Designing a Minibinder Against a Bacterial DUF1902 Protein

The surface this binder covers, on a bacterial DUF1902 domain-containing protein, takes in several strands, the neighbouring loops and one side of a helix. The binder, an 80-residue miniprotein, lies across it mainly with its first two helices. All structures and binding outcomes here are computed, not measured.

The target: MSWDYRVIESGGTFTIHEVHYNDKDAITAISEEPMGPSGQTLEELKDDVEYFLRALTMPVLRREEITFAPMDGK

The starting design, our first running best: GKEELTIVVRGKRQREALRRLLRNAARKNEDDPEFVETAAEIMHYLILAEGAPDGEEVTITVPVSNYDAFREIVAEAFAQ

Computed backbone of the complex, before any changes:
Amino acid sequence: MSWDYRVIESGGTFTIHEVHYNDKDAITAISEEPMGPSGQTLEELKDDVEYFLRALTMPVLRREEITFAPMDGK
Amino acid sequence: GKEELTIVVRGKRQREALRRLLRNAARKNEDDPEFVETAAEIMHYLILAEGAPDGEEVTITVPVSNYDAFREIVAEAFAQ
């Protein structure tokens, strides 16, 4: 199982969400609300911002096209 | 081996704090795939629980091999 941040487009609005994958790299869950960067220290916040920047380099997910796979990947 | 860890999460604040601490812990332990897998599994259950009303209890039970480490993460998250 893995996770990352991804840009999701819905109704012309682009937001960043936490996205989870099974062992076959299929999407199993998406955070309901958009994510903002955070951390308990400035260094942790900086690291989180860098993961947000990485999300901008990946293909945009179209919310209406997402189908959810089972968590166990079977 | 693995031990079962049971986490009772009460409300949106605890769910968000726990996800944040698990995410940071997974990043700090990126060279331990089993640790990262367990963190991701708990985070996944927390996302599935986002539809629960604020104040509702959500119970998560996962097998963990780093029992004391995850128990401490949960305690820290709930102290916030």

Is L21Y/H44Y/E50H predicted to improve recognition of the target? No, recognition is about the same. In binder helix 1, Y21 adds a hydrogen bond to target Q40. In helix 2, Y44 still lies against target T28, A29 and M71 but gives up M1, H20 and the bond to T28. The binder's loop residue H50 hydrogen-bonds to target E32, as the glutamate did. Gains and losses may cancel.

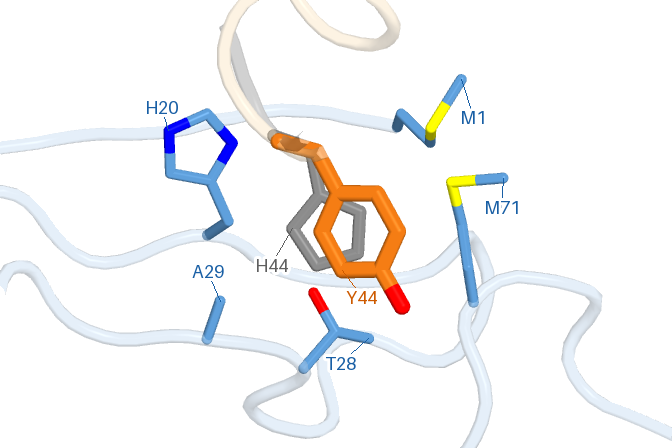
H44Y beside target M1, H20, T28, A29 and M71, with the old side chain gray, the new one orange and the target's residues blue. The close-ups each come from a single predicted structure, whose polar contacts are dashed; the text counts only contacts that most of the models share.

Is R20Y/K28N/H44S expected to bind more strongly or more weakly than the running best? Far more weakly. Binder Y20 finds target G39 and Q40, but N28 forfeits the salt bridge to target E44, and the small S44 keeps only target H20 and M71 from the histidine's partners. Either loss could be responsible.

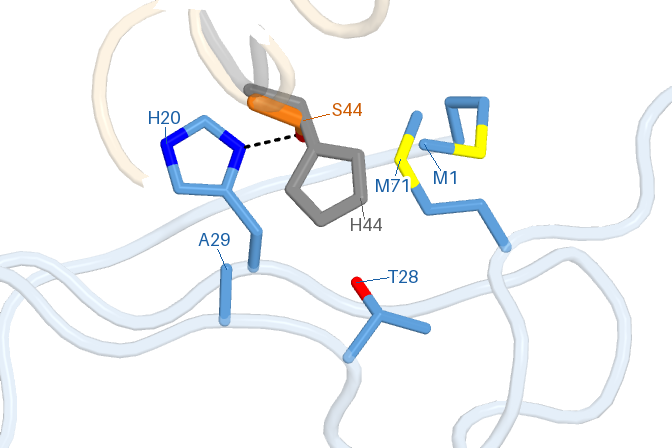
H44S with target M1, H20, T28, A29 and M71.

Suppose we might order R23M: is it predicted to bind better or worse? Worse. The helix 1 arginine rests on target W3 and Y5, hydrogen-bonds to Y5 and forms a salt bridge with E18. Methionine preserves the packing alone, which suggests that the charged tip matters too.

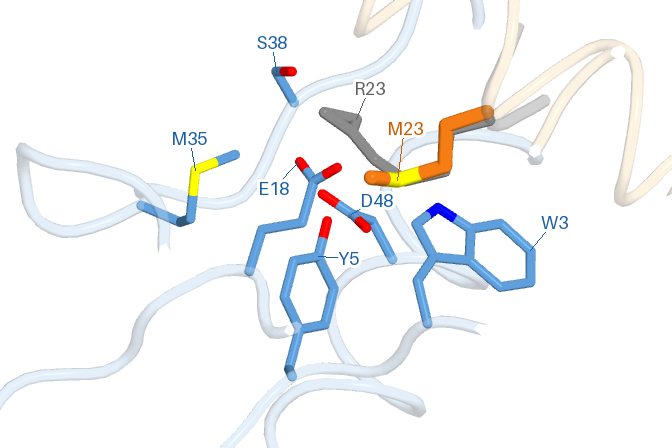
R23M with target W3, Y5, E18 and D48.

Would E37L/L48V be a predicted improvement on the running best? No, it is roughly equal. In helix 2, leucine 37 still touches target M1, losing a hydrogen bond to its backbone but also removing a negative charge near target D23, plausibly an even trade. Binder position 48 has no lasting contact either way.

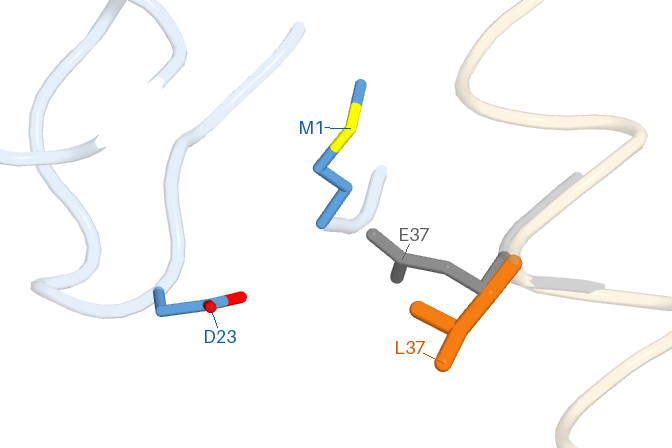
E37L with target M1 and D23.

Does H44F improve predicted recognition? Yes, and it becomes the running best. Phenylalanine packs against target H20, T28, A29 and M71, though the histidine's bond to T28 and its contact with M1 drop out in this model. A nonpolar ring probably suits this partly greasy patch, where it leaves no polar atoms needing partners.

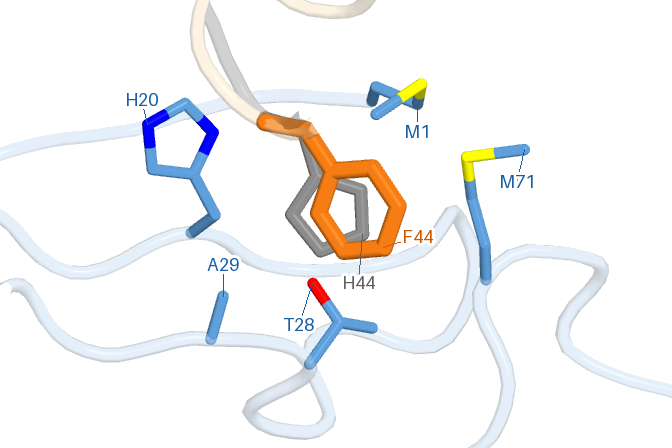
H44F with target M1, H20, T28, A29 and M71.

Is I47H a stronger or a weaker binder in the prediction? A much weaker one. The helix 2 isoleucine sits against target E18, H20 and S31, whereas histidine touches A29 and S31. Binder R23 also lets go of target Y5 and E18 and bonds to S38, so a poorly fitting ring may be disturbing its neighbours.

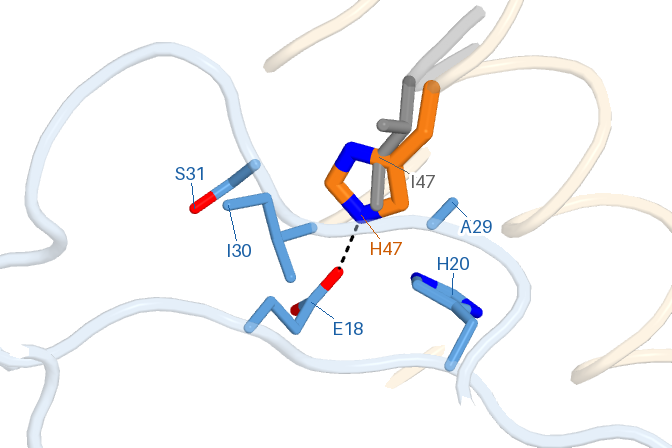
I47H with target E18, H20, A29 and S31.

If we choose F44R, does modelled binding rise or fall? It falls. Arginine keeps target H20 and M71 but loses T28 and A29. A flexible, charged chain seems a poor substitute for the flat ring here.

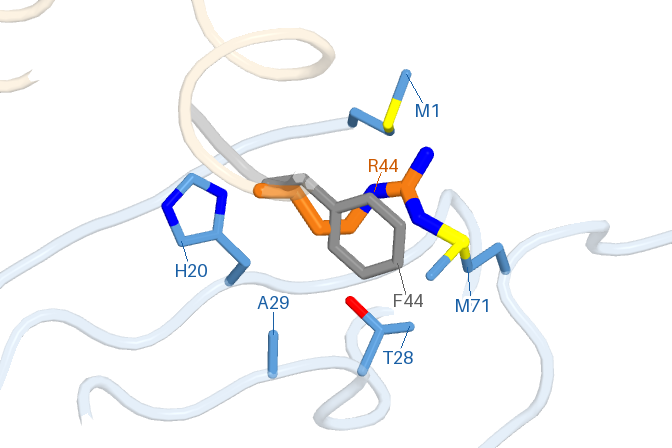
F44R with target H20, T28, A29 and M71.

Is N24D/E41D/E50L predicted to be a step forward? No, a large step backward. In helix 1, D24 replaces a hydrogen bond to target E44 with a like charge. Binder D41 gains contacts at target M1 and M71, but L50 abandons target S31 and E32, and binder R23 again leaves target Y5 and E18. Repulsion and the lost loop contact are both plausible causes.

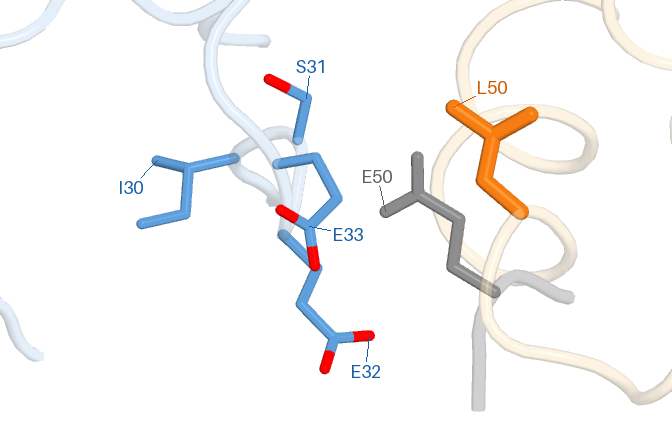
E50L with target S31, E32 and E33.

Does E16K/R71A/F78Q give better recognition in the model? Yes, and all three changes are carried forward. In helix 1, lysine replaces a glutamate that has no lasting contact and forms a salt bridge with target E33, while binder E50 gains a bond to that residue's backbone. Positions 71 and 78 in binder helix 3 stay clear of the target. The new charge pair is the likeliest explanation, though it is not tested alone.

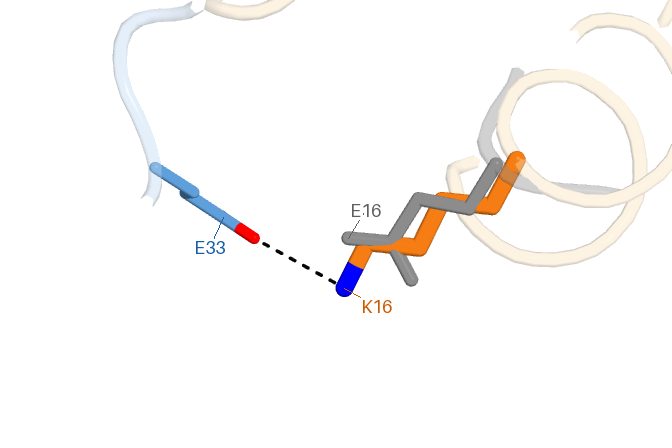
E16K with target E33.

Which describes K16R/E50N, stronger or weaker predicted binding? Far weaker. Binder R16 remains positive but only grazes target E33, and N50 loses the glutamate's hydrogen bonds to the backbone of target E32 and E33. Both holds on this loop slip together, so we cannot separate their effects.

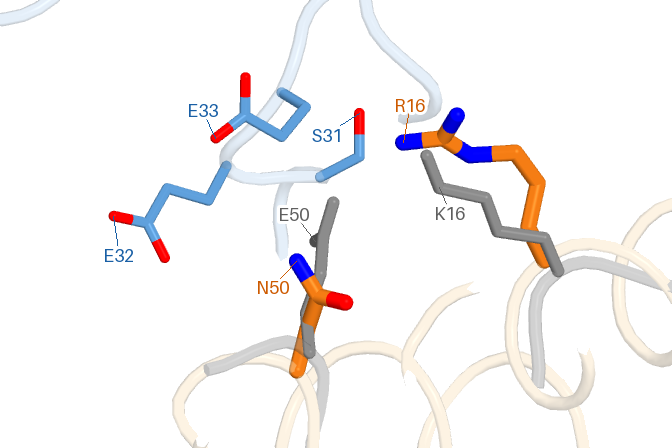
E50N and K16R with target S31, E32 and E33.

Were we to order R19I, should we expect better or worse binding? Much worse. The helix 1 arginine forms a salt bridge with target E18, which the short, uncharged isoleucine scarcely reaches. As the only change, it makes a good case for that charge pair.

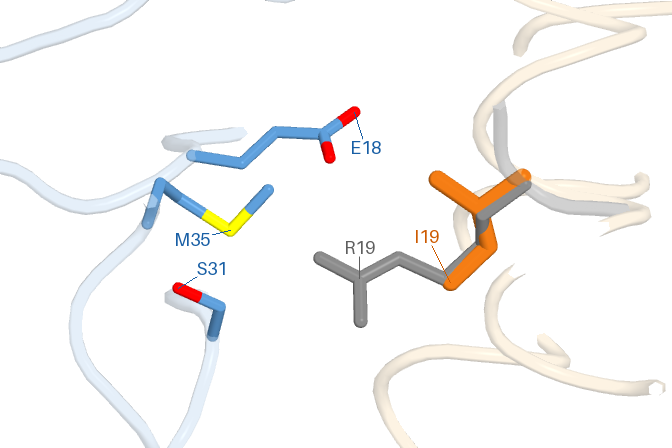
R19I with target E18, S31 and M35.

Is E50K/E76I an improvement in the prediction? No, it is far worse. Lysine might seem ideal beside target E32 and E33, yet binder K50 merely rests against E32, without the backbone bonds. In helix 3, I76 loses only a glancing contact with target Q40. This points toward position 50, where accepting backbone hydrogen bonds may count for more than opposite charge.

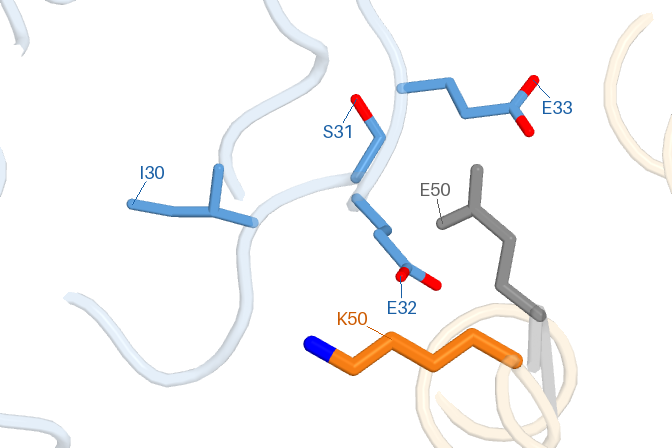
E50K with target S31, E32 and E33.

Does K12Q/A26E/E76K improve computed recognition? No, recognition worsens. In helix 1, Q12 gives up a salt bridge to target E33, while E26 adds a hydrogen bond to target W3. Binder K76 makes no lasting contact. The lost bridge may be the cost, or the extra acid facing an acidic target.

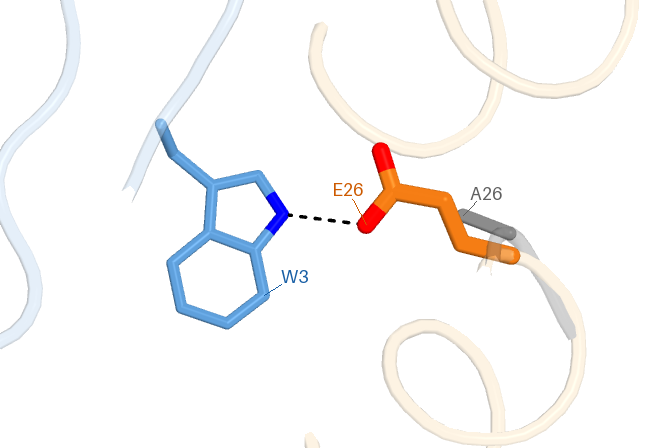
A26E with target W3.

Is R19Y/I47K modelled as stronger or weaker than the running best? Much weaker. Binder Y19 hydrogen-bonds to target E18 and H20, and K47 takes over the salt bridge to E18. However, binder R23, K28 and M43 lose contacts with target Y5, E44 and H20, respectively. The new side chains may crowd the site at the expense of established contacts.

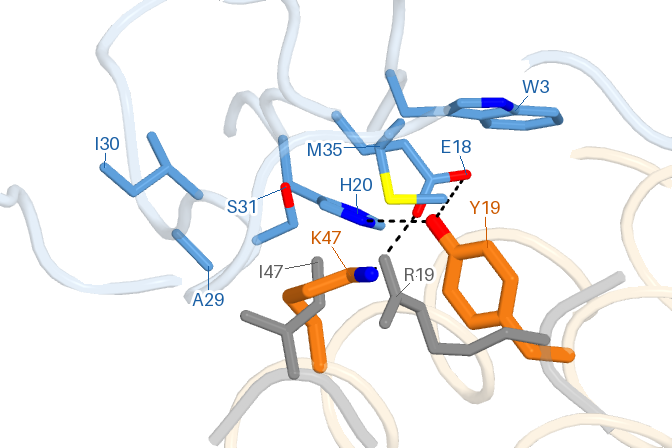
I47K and R19Y with target E18, H20, I30 and S31.

Suppose the candidate is Q14R/I47V: is predicted binding better or worse? Better, and this pair joins the running best. Position 14 in helix 1 has no lasting contact before or after. Binder V47 keeps target S31 while releasing E18 and H20, and binder E76 gains a hydrogen bond to target Q40. The contacts do not clearly explain the gain; a smaller side chain or added positive charge might help.

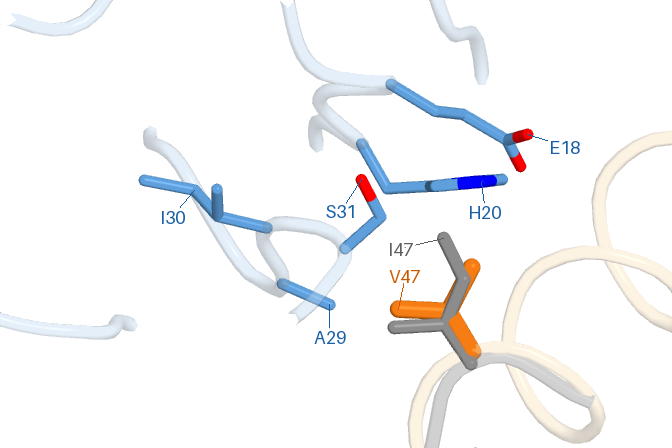
I47V with target E18, H20 and S31.

Would E76R be a predicted advance? No, it is roughly level. Arginine only brushes target Q40, so the glutamate's hydrogen bond there appears dispensable.

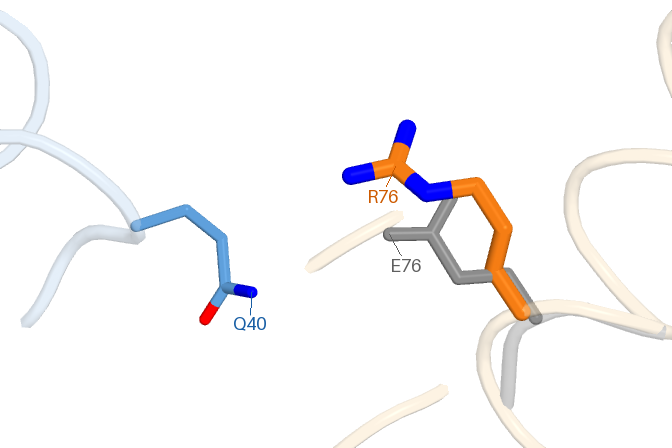
E76R with target Q40.

Does R23E improve recognition in the model? No, it is far worse, and no reliable bound arrangement emerges. The arginine lies on target W3 and Y5 and by now bridges to both E18 and D48. Glutamate would presumably be repelled by those acids, though we have no dependable contacts to inspect.

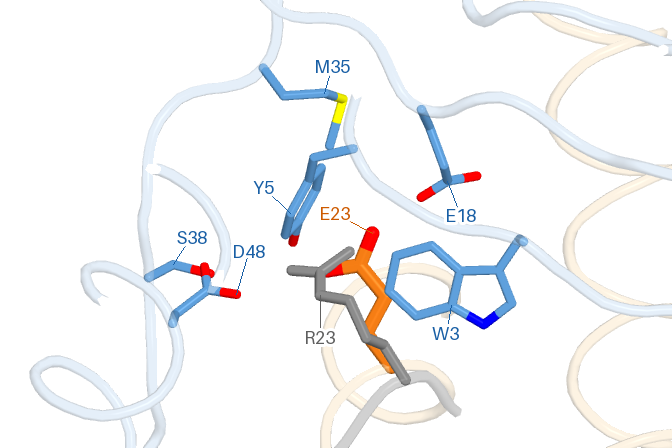
R23E with target W3, Y5, E18 and D48.

Is R27L/V47S/E50D expected to be stronger or weaker? Far weaker, and the prediction cannot place it on the target with confidence. The changes remove helix 1's R27, which pairs with target D48 and rests on Y51, make position 47 polar beside target S31, and shorten the binder's reach to the backbone of target E32 and E33. Any of these could contribute.

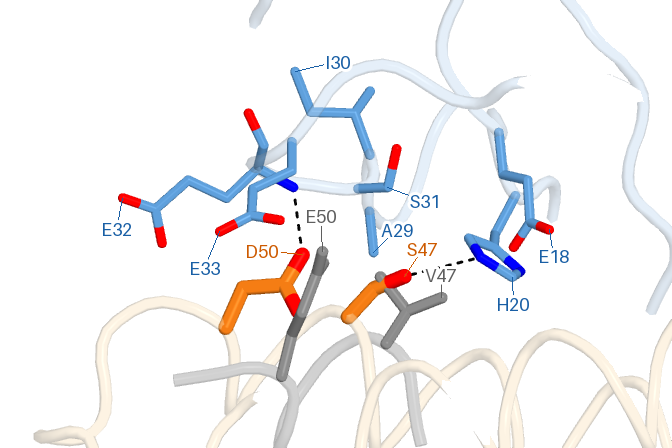
E50D and V47S with target S31, E32 and E33.

The best design overall carries Q14R/E16K/H44F/I47V/R71A/F78Q. It is predicted to bind far better than the start, with a confidently modelled interface.

Its sequence: GKEELTIVVRGKRRRKALRRLLRNAARKNEDDPEFVETAAEIMFYLVLAEGAPDGEEVTITVPVSNYDAFAEIVAEAQAQ

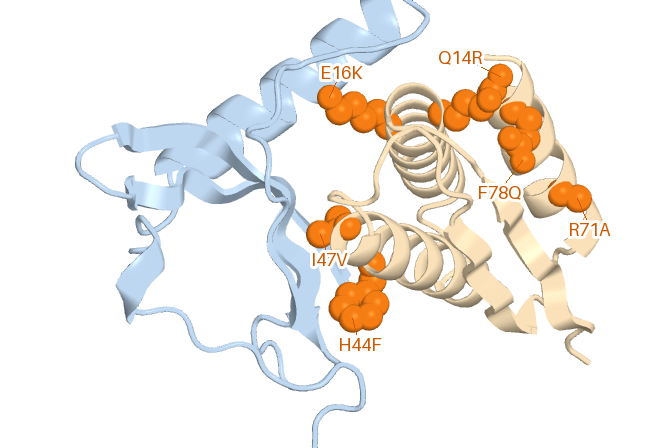
The final complex, with the target pale blue, the binder pale orange and the side chains that differ from the start as orange spheres.

So what does this target want? The predictions favor a positively charged helix 1 facing its acids. Binder R19 pairs with target E18, and binder R23 bridges E18 and D48 while lying on W3 and Y5; single changes support both arginines. Binder K16, R27 and K28 meet target E33, D48 and E44, and binder N24 hydrogen-bonds to E44, though these are tested only alongside other changes.

On helix 2, the predictions favor phenylalanine at 44, against target M1, H20, T28, A29 and M71, and a compact nonpolar residue such as valine at 47. In the binder's loop they favor keeping E50, which reaches the target's backbone despite the nearby acids. Only a histidine variant, which retains a hydrogen bond to target E32, holds level among those that replace it.

Binder positions 37, 48 and 76 appear more forgiving. The predictions argue against removing the charge at 19 or 23, placing acids opposite the target's own at 23 or 24, using arginine or probably a small polar residue at 44, and putting a bulky polar side chain at 47.